In a loop at the edge of this binding site sits a cysteine, small, mildly greasy and within reach of several binder side chains. Around it, strands offer a mixed surface of aromatic, oily and charged residues. The target is a DUF5067 domain-containing protein from Eubacteriales, and the binder is a nanobody, a single antibody domain that grips mainly with three loops, CDR1 to CDR3. Everything below, structures and outcomes alike, was computed at the modelled binding interface, not measured.

Target sequence: MMKKRLVRWLAFLAAAMFLFTGCGAKDFSMKEDMGIKVDGKWYPIFQDAAPLLSALGSDYELFAAPSCLYDGEDKEFAYAGCSVFTNPGNGGIDVWYIIRLTDDSLETARGIKVGDTKDAVVKAYGDKYYMESDYQMVYSISGKQGDLASPCMIIDFENDKVSCIEIYYPTNV

Starting nanobody sequence: EVQLVESGGGVVQPGGSLRLSCVASRISYHNDYMAWYRQTPGNQRDWLATISNQGVTAYADSVKGRFTVSRDNAKNTVYLQMNSLRPEDTALYYCRDWDSGYWGQGTLVTVSS

A model of the two together, with the target as the first chain:
């Protein structure tokens, strides 16, 4: 993967171009990356799910179970190409803590979709990731592998193509 | 992706016991909640029990006191111990990795004399 780190390659090709370092990807951040854009509008994670669910529409299958952590129900709102997972919040709201993308109908904050290559992911998000397994790449706020409390983006690969993307705000820590 | 395989179903007389297992071949990153559901023909899947990765459990009223969920994280396995079985417990039993939304194929439990 070192050969795919654009910074090193471009440094040899464009020795006078300090813009090369300015073309490096920003660090993964809560403000800019921990949410989803639907029809041009940004929805940050760990908030009332109602606005996001309104934007996604009503064509979902609902799965619910009593929460082990909170008074009320944990829910999955399962759409054809994504799922939104919620915990009970104050006042009877559903607070979303995961969105899972399983087709190319939505994209991450930096424009990555299911079906994109690993190289495209690294170009958009940079090389400050870790591999949780041979198929699973993680960008986390803490940058620390094994930190289960850190908000993160988890990308599954199949044949070097993104097969699933999750934006995950841990609530069971 | 998570792949889940249930086992341990079979035919048992009323009052009998069965132990179901659910083995995950790949672990979701979250590994937070595993759940058991059951389904009878023509009906939605009914939630039965949930267990967190830390062992916190919850049960549906219909099975509370008769069913016990447990897990062995070293084996990526969740169990459902079913005691005092009744004919109305006859169903296809599914495990689910809650945070990933993956389901197993199910294992059939038949309670009849």
């Amino acid at each position: 993967m070192m050969k795919k780190r654009l910074v090193r390659w471009l440094a040899f090709l464009a020795a006078a171009m300090f813009l090369f370092t300015g073309c490096g990807a920003k660090d993964f951040s809560m403000k800019e990356d921990m949410g989803i854009k639907v029809d041009g509008k940004w929805y940050p994670i760990f908030q009332d799910a109602a606005p996001l669910l309104s934007a996604l529409g009503s064509d979902y299958e609902l799965f619910a179970a009593p929460s082990c952590l909170y008074d009320g129900e944990d829910k999955e709102f399962a759409y054809a190409g994504c799922s939104v997972f919620t915990n009970p919040g104050n006042g009877g709201i559903d607070v979303w803590y995961i969105i899972r993308l399983t087709d190319d109908s939505l994209e991450t904050a930096r424009g990555i979709k299911v079906g994109d290559t690993k190289d495209a992911v690294v170009k958009a998000y940079g090389d400050k990731y870790y591999m949780e397994s041979d198929y699973q790449m993680v960008y986390s706020i803490s940058g620390k592998q094994g930190d289960l409390a850190s908000p993160c983006m988890i990308i599954d690969f199949e044949n070097d193509k993104v097969s699933c993307i999750e934006i995950y705000y841990p609530t069971n820590v | 992706e998570v792949q889940l395989v249930e086992s341990g179903g079979g035919v048992v007389q009323p009052g009998g016991s069965l132990r179901l297992s659910c083995v995950a071949s790949r672990i979701s990153y979250h590994n937070d909640y595993m759940a058991w559901y059951r389904q009878t023909p023509g009906n939605q899947r009914d939630w039965l029990a949930t267990i967190s990765n830390q062992g916190v459990t919850a049960y549906a009223d219909s099975v509370k006191g008769r069913f016990t969920v447990s897990r062995d994280n070293a084996k990526n396995t969740v169990y459902l111990q079913m005691n005092s079985l009744r004919p109305e417990d006859t169903a296809l039993y599914y495990c689910r990795d809650w945070d990933s939304g993956y389901w197993g194929q199910g294992t059939l439990v038949t309670v009849s004399s």

Residues are numbered sequentially along each chain, not by an antibody scheme. The cysteine is the target's C68. In the starting design, the binder's Y33 (CDR1) and T50 (CDR2) packed against it. Elsewhere in CDR1, Y29 hydrogen-bonded to the target's Y130 and lay against E132, V138, C152, I154 and Y168. In CDR3, W98 covered F63, A64, A65, D74 and K75, while R96 formed a salt bridge with E76. Each design below was built on the working design, the best one so far.

## Design 1: G101→E

This swap put a glutamate near the end of CDR3, in place of a glycine, and was predicted to be strongly deleterious. G101 had only grazed the target's E76, F85 and R100. With E101 the model could not place the binder reliably, so there were no new contacts to read. Size may have mattered, since glutamate is far bulkier than glycine and this spot lay close to the target. The starting design remained the working design.

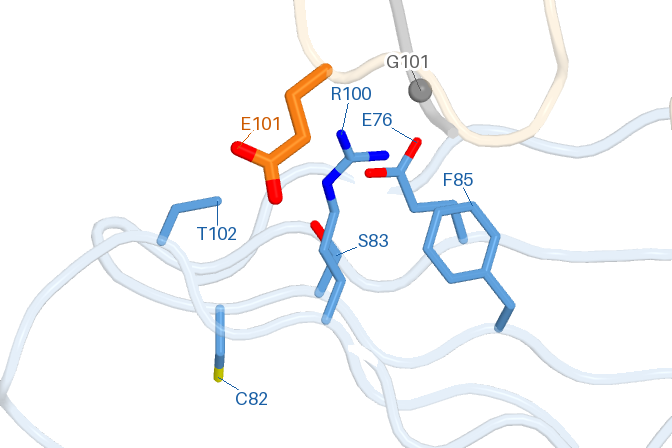
Close-up of G101→E, the variant laid onto the earlier design's pose, with the old side chain in gray, the new one in orange and the target's E76, C82, S83, F85, R100 and T102 in blue. The close-ups each come from a single predicted structure, whose polar contacts are dashed; the discussion ignores those that don't recur across predictions.

## Design 2: Y29→R + A58→H

One swap fell in CDR1 and the other in CDR2. Together they were predicted to improve binding, and both were carried forward. R29 kept the hydrogen bond to the target's Y130 and the packing on I154, gave up the contacts with V138, C152 and Y168, and gained a salt bridge with E132. A58 had merely brushed C68, whereas H58 packed on both P66 and C68. The binder's Y37 also gained a hydrogen bond to the backbone of A64, while T50 lost its packing on C68. Opposite charges meeting at E132 may have helped, but the two swaps were not separated.

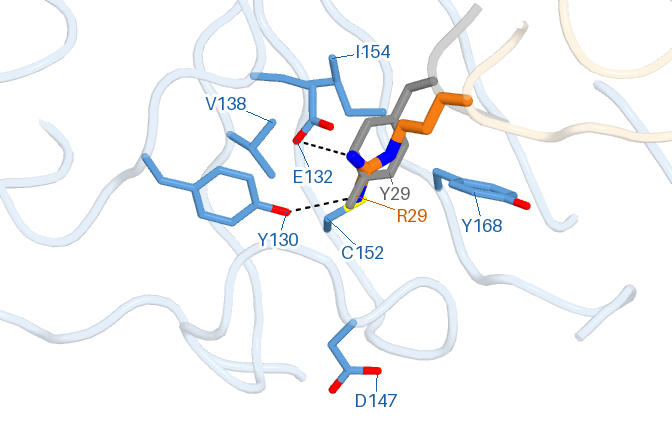
Close-up of Y29→R with the target's Y130, E132, V138, D147, C152, I154 and Y168.

## Design 3: R29→M + Y33→W + S52→Y

Two swaps in CDR1 and one in CDR2 made this design much less likely to bind, by the model. In the working design, R29 held E132 through its salt bridge, Y33 packed on C68 and hydrogen-bonded to D74, and S52 lightly touched C68. The variant had no trustworthy placement, so its new contacts are unknown. Methionine carries no charge and could not have kept the salt bridge, which may be part of the cost. How the blame divides among the three cannot be told, and none was kept.

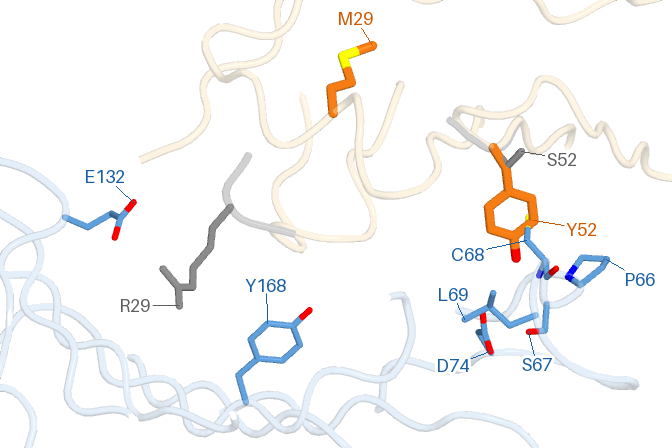
Close-up of R29→M and S52→Y, the variant laid onto the earlier design's pose, with the target's P66, S67, C68, L69, D74, E132 and Y168.

## Design 4: R26→H + D32→S + Y33→F

All three swaps lay in CDR1, and the design came out far ahead in the prediction. All three joined the working design. On paper, contacts were lost: R26 had hydrogen-bonded to and packed on the target's Y135, and D32 had packed on N172, but H26 and S32 made no steady contact. F33 gave up the tyrosine's hydrogen bond to D74, yet packed on A65, C68 and D74. Phenylalanine, lacking the hydroxyl, may suit this partly oily patch, but the contacts do not account for so large a gain, nor do they show which swap earned it.

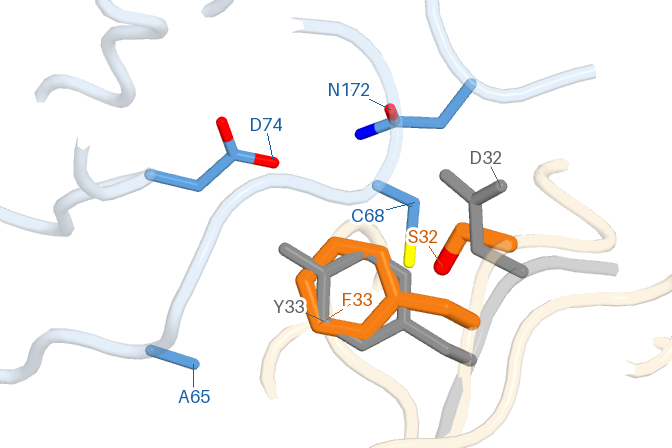
Close-up of Y33→F and D32→S with the target's A65, C68, D74 and N172.

## Design 5: S32→D

This swap restored the aspartate at position 32 of CDR1 while leaving H26 and F33 in place. It was predicted to be harmful. S32 had no steady partner on the target, and D32 managed only a glancing touch on N172. F33 meanwhile lost its packing on A65. A charged side chain prefers water, and so weak a touch may not have repaid the cost of burying it even partly. The working design kept S32, and this test suggests that the serine contributed to the previous gain.

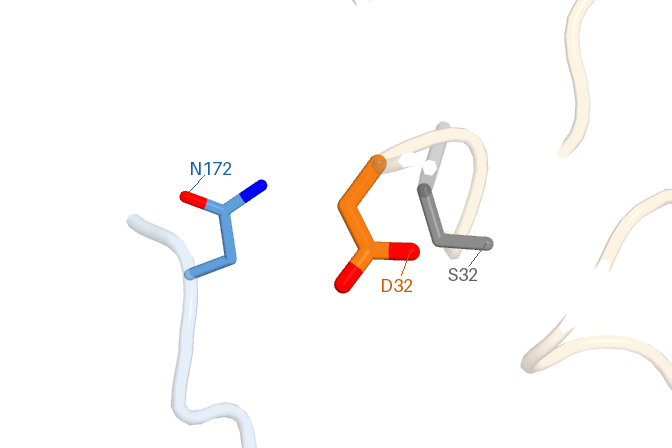
Close-up of S32→D with the target's N172.

## Design 6: H30→K + W98→V

Here a CDR1 swap was joined to one in CDR3, and the pair was predicted to impair binding severely. H30 had hydrogen-bonded to the target's E166 and packed on E166 and Y168, but K30 held nothing steadily. W98 had covered F63, A64, A65, D74 and K75, while V98 only skimmed Y97. The whole binder shifted. R29 lost Y130, E132 and I154, and new contacts from H26 to Q136, F33 to L69 and Y37 to A65 did not make up the difference. Valine offers much less surface than tryptophan, a plausible contributor, though H30→K was never tried alone. Neither swap was kept.

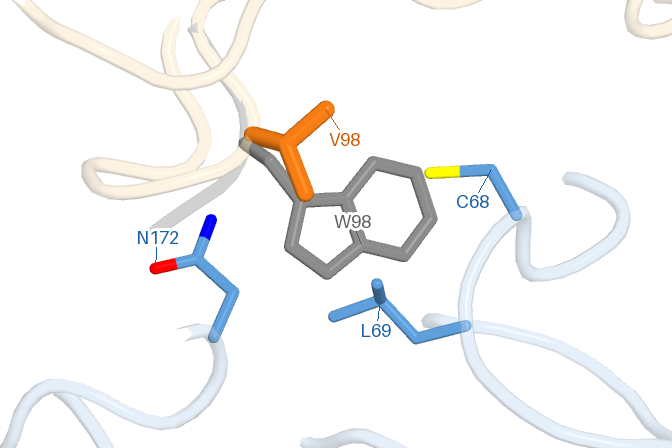
Close-up of W98→V, the old binder laid onto the new pose, with the target's C68, L69 and N172.

## Design 7: S52→F

A single swap in CDR2 placed a large aromatic ring beside the target's C68. The design came out behind in the prediction. Both S52 and F52 packed on C68, so the direct contact survived. The losses were in CDR1: R29 no longer made its salt bridge with E132, and F33 no longer packed on C68 or D74. Phenylalanine is both bulkier and less polar than serine, and either difference could be responsible. S52 stayed.

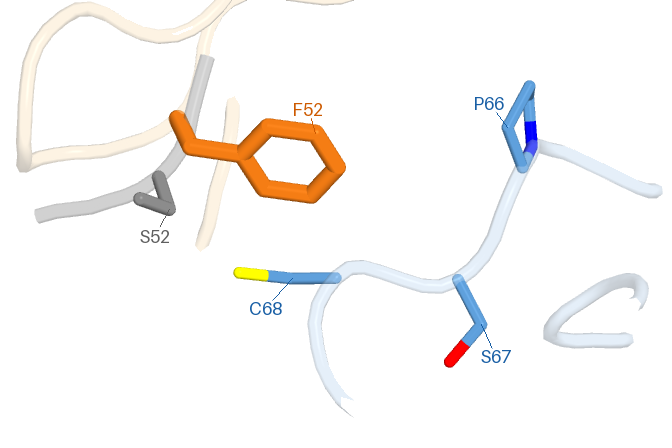
Close-up of S52→F with the target's P66, S67 and C68.

## Design 8: S52→V

The same CDR2 position now received a smaller oily side chain. The model judged this design much less likely to bind. V52 still packed on C68, and the binder's N31 gained a hydrogen bond to the backbone of N172, but F33 lost its packing on D74. Valine is smaller than phenylalanine yet fared worse, so bulk alone cannot explain both results. The loss of serine's polarity is one feature they share. S52 stayed again.

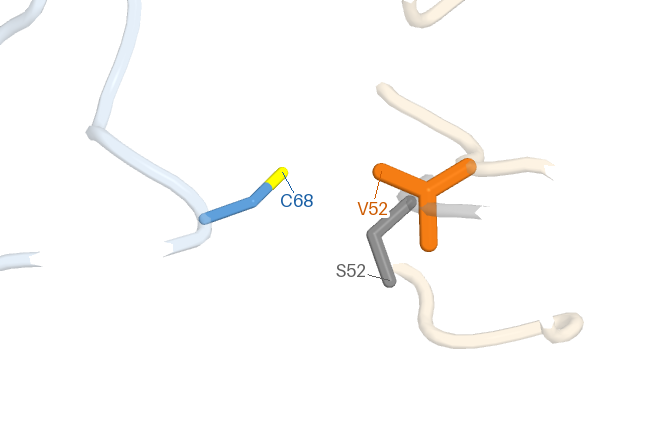
Close-up of S52→V with the target's C68.

## Design 9: S100→G

This swap removed a small side chain in CDR3, and it was predicted to be beneficial. Residue 100 of the binder held the target's R100 through its own backbone, and that hydrogen bond was present both before and after. The neighbouring D99 lost its packing on I98. Because the bond came from the backbone, the serine side chain was probably dispensable, but the contacts do not show why glycine was better. G100 was carried forward.

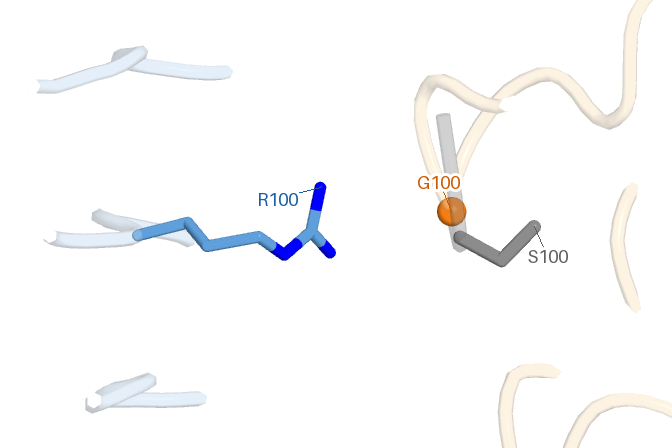
Close-up of S100→G with the target's R100.

## Design 10: D99→E + G101→E

Two CDR3 swaps, on either side of G100, were predicted to be highly deleterious together. E99 kept D99's hydrogen bond to the target's Y97, its packing there and its backbone hydrogen bond to R100, and also reached I98. E101 made a salt bridge with R100, a hydrogen bond to S83 and packing on E76 and F85, but it sat close to E76, which has the same charge. G100 lost its backbone hydrogen bond to R100. That loss may have outweighed the new contacts. Neither swap was kept.

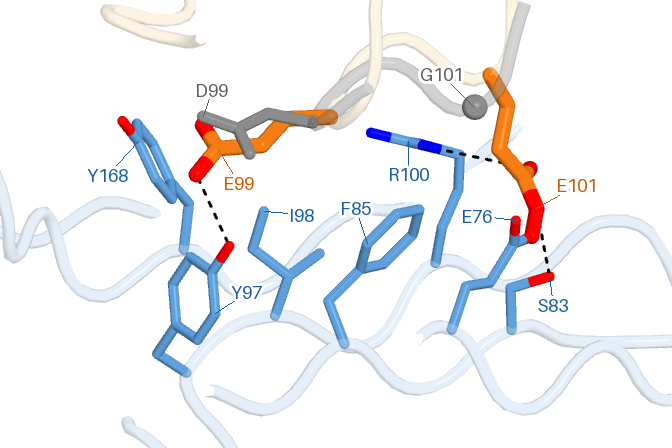
Close-up of D99→E and G101→E with the target's E76, S83, F85, Y97, I98, R100 and Y168.

## Design 11: D99→E

Tested alone, this CDR3 swap was predicted to be neutral. E99 preserved the hydrogen bond to Y97, the packing on it and the backbone hydrogen bond to the target's R100, and it added packing on I98. Against that, it lay near the like-charged D74, and Y37 lost its hydrogen bond to the backbone of A64. Aspartate and glutamate carry the same charge and differ little in size, which may be why so little changed. The working design kept D99.

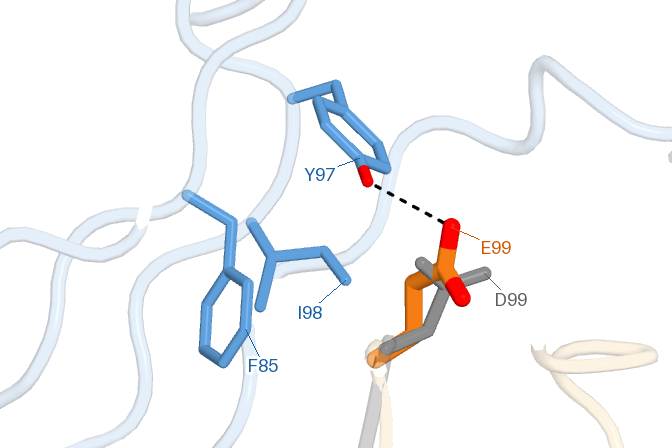
Close-up of D99→E with the target's F85, Y97 and I98.

## Design 12: G101→E

This was the first swap again, now in the improved background and on its own. It was predicted to be severely harmful. G101 had grazed F85 and R100, while E101 found no steady partner. D99 gained packing on F85 and I98, but G100 lost its backbone hydrogen bond to the target's R100. The added bulk may have disturbed this tight stretch of CDR3. G101 stayed.

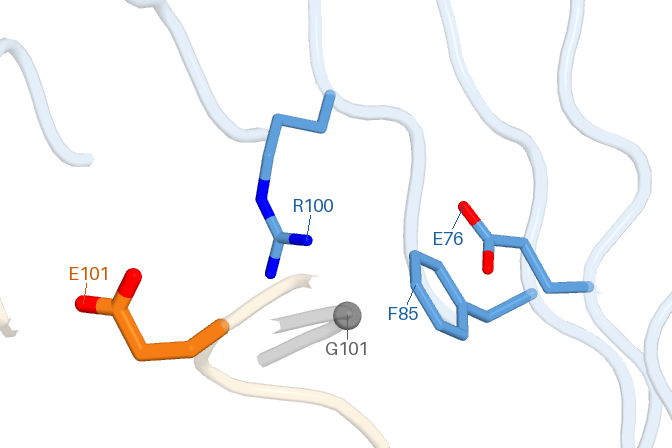
Close-up of G101→E with the target's E76, F85 and R100.

## Design 13: V56→I + D99→E

A CDR2 swap accompanied the CDR3 swap already seen alone. The pair was less likely to bind, by the model. V56 and I56 both just brushed C68, and E99 again kept its bonds to Y97 and R100 while adding I98. Since D99→E alone had changed almost nothing, suspicion falls on V56→I or on the combination, though the contacts do not reveal a cause. Both original residues were retained.

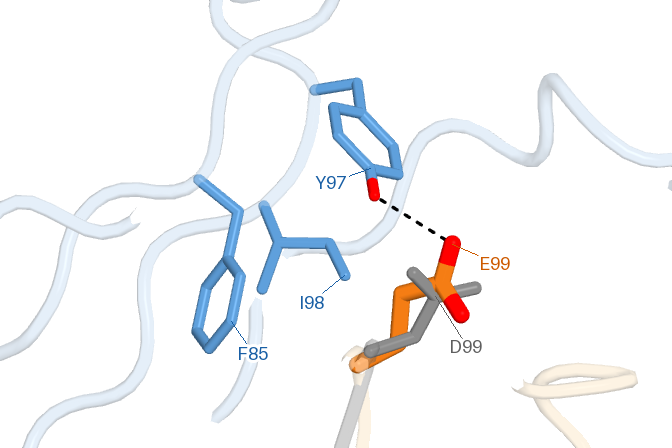
Close-up of D99→E with the target's F85, Y97 and I98.

## Design 14: Q54→E + D99→E + G101→E

One swap in CDR2 and two in CDR3 added up to a design far behind in the prediction. Neither Q54 nor E54 made steady contact with the target. In CDR3, E101 again bonded with S83 and R100 and sat near the like-charged E76, while G100 again lost its backbone hydrogen bond to R100. G101→E had been costly by itself, so it may well have dominated here. None of the three was adopted.

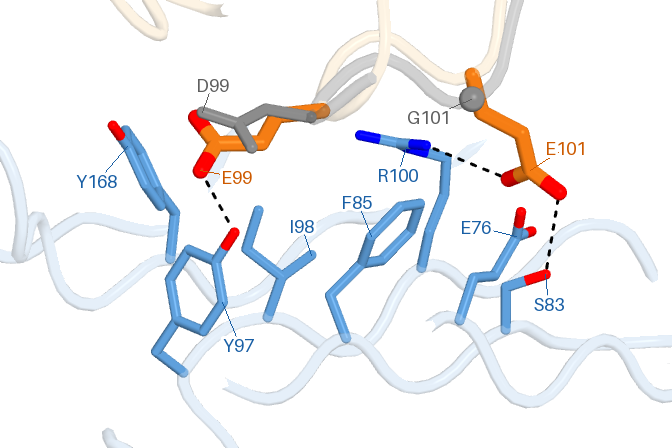
Close-up of D99→E and G101→E with the target's E76, S83, F85, Y97, I98, R100 and Y168.

## Design 15: V56→I

Alone in CDR2, this swap was predicted to be deleterious. V56 had brushed C68, and I56 lost even that. Around it, H30 gained a backbone hydrogen bond to Y168, and D99 gained packing on I98 and a hydrogen bond to N172, while N31 lost its backbone hydrogen bond to N172. These contacts do not explain the decline. V56 stayed.

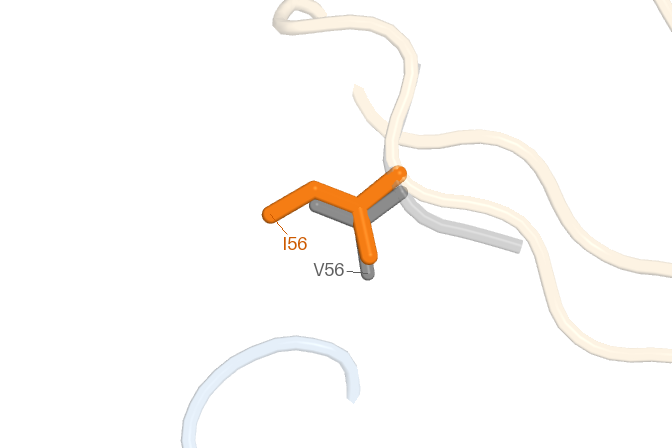
Close-up of V56→I, with no target residue close enough to be drawn.

## Design 16: Q54→E

This CDR2 swap exchanged a neutral side chain for a charged one of similar size. It was predicted to be harmless, with no real change either way. Neither residue touched the target steadily, which probably explains why the new charge mattered so little. Q54 was retained.

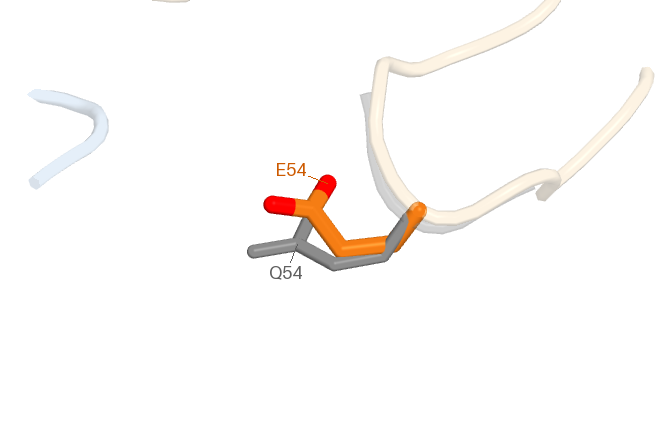
Close-up of Q54→E, with no target residue close enough to be drawn.

## The best design

The best design overall was the one reached with S100→G. It carried R26→H, Y29→R, D32→S, Y33→F, A58→H and S100→G, and was predicted to be far more likely to bind than the starting nanobody.

Final nanobody sequence: EVQLVESGGGVVQPGGSLRLSCVASHISRHNSFMAWYRQTPGNQRDWLATISNQGVTHYADSVKGRFTVSRDNAKNTVYLQMNSLRPEDTALYYCRDWDGGYWGQGTLVTVSS

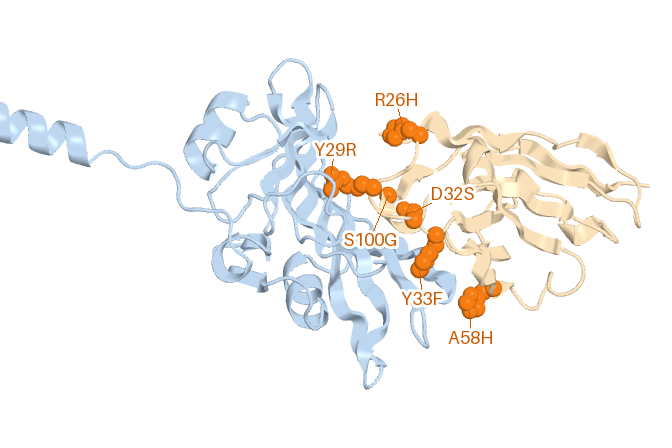
The whole final complex, with the target in pale blue, the binder in pale orange and the side chains that differ from the start as orange spheres.

## What this target wants from a binder

The predictions favored a positive charge at position 29, facing the target's E132, and an aromatic residue at 33, over C68 and L69. Histidine at 58, packing on P66 and C68, was part of a winning pair. All three arrived alongside other swaps, so their separate worth is uncertain. W98 covered the patch from F63 to K75, and its loss coincided with a collapse, though H30 changed too. R96, bridging to E76, was never tested.

The single swaps teach more firmly. Position 52 favored small, polar serine over phenylalanine or valine. Position 32 favored serine over aspartate, and 56 favored valine over isoleucine. Glycine was preferred at 100, where the backbone holds the target's R100. Position 99 accepted either acid, and 54 tolerated a charge. The clearest thing to avoid was glutamate at 101: it was strongly unfavorable every time, even when it formed a salt bridge, a reminder that a new contact does not guarantee a better predicted binder.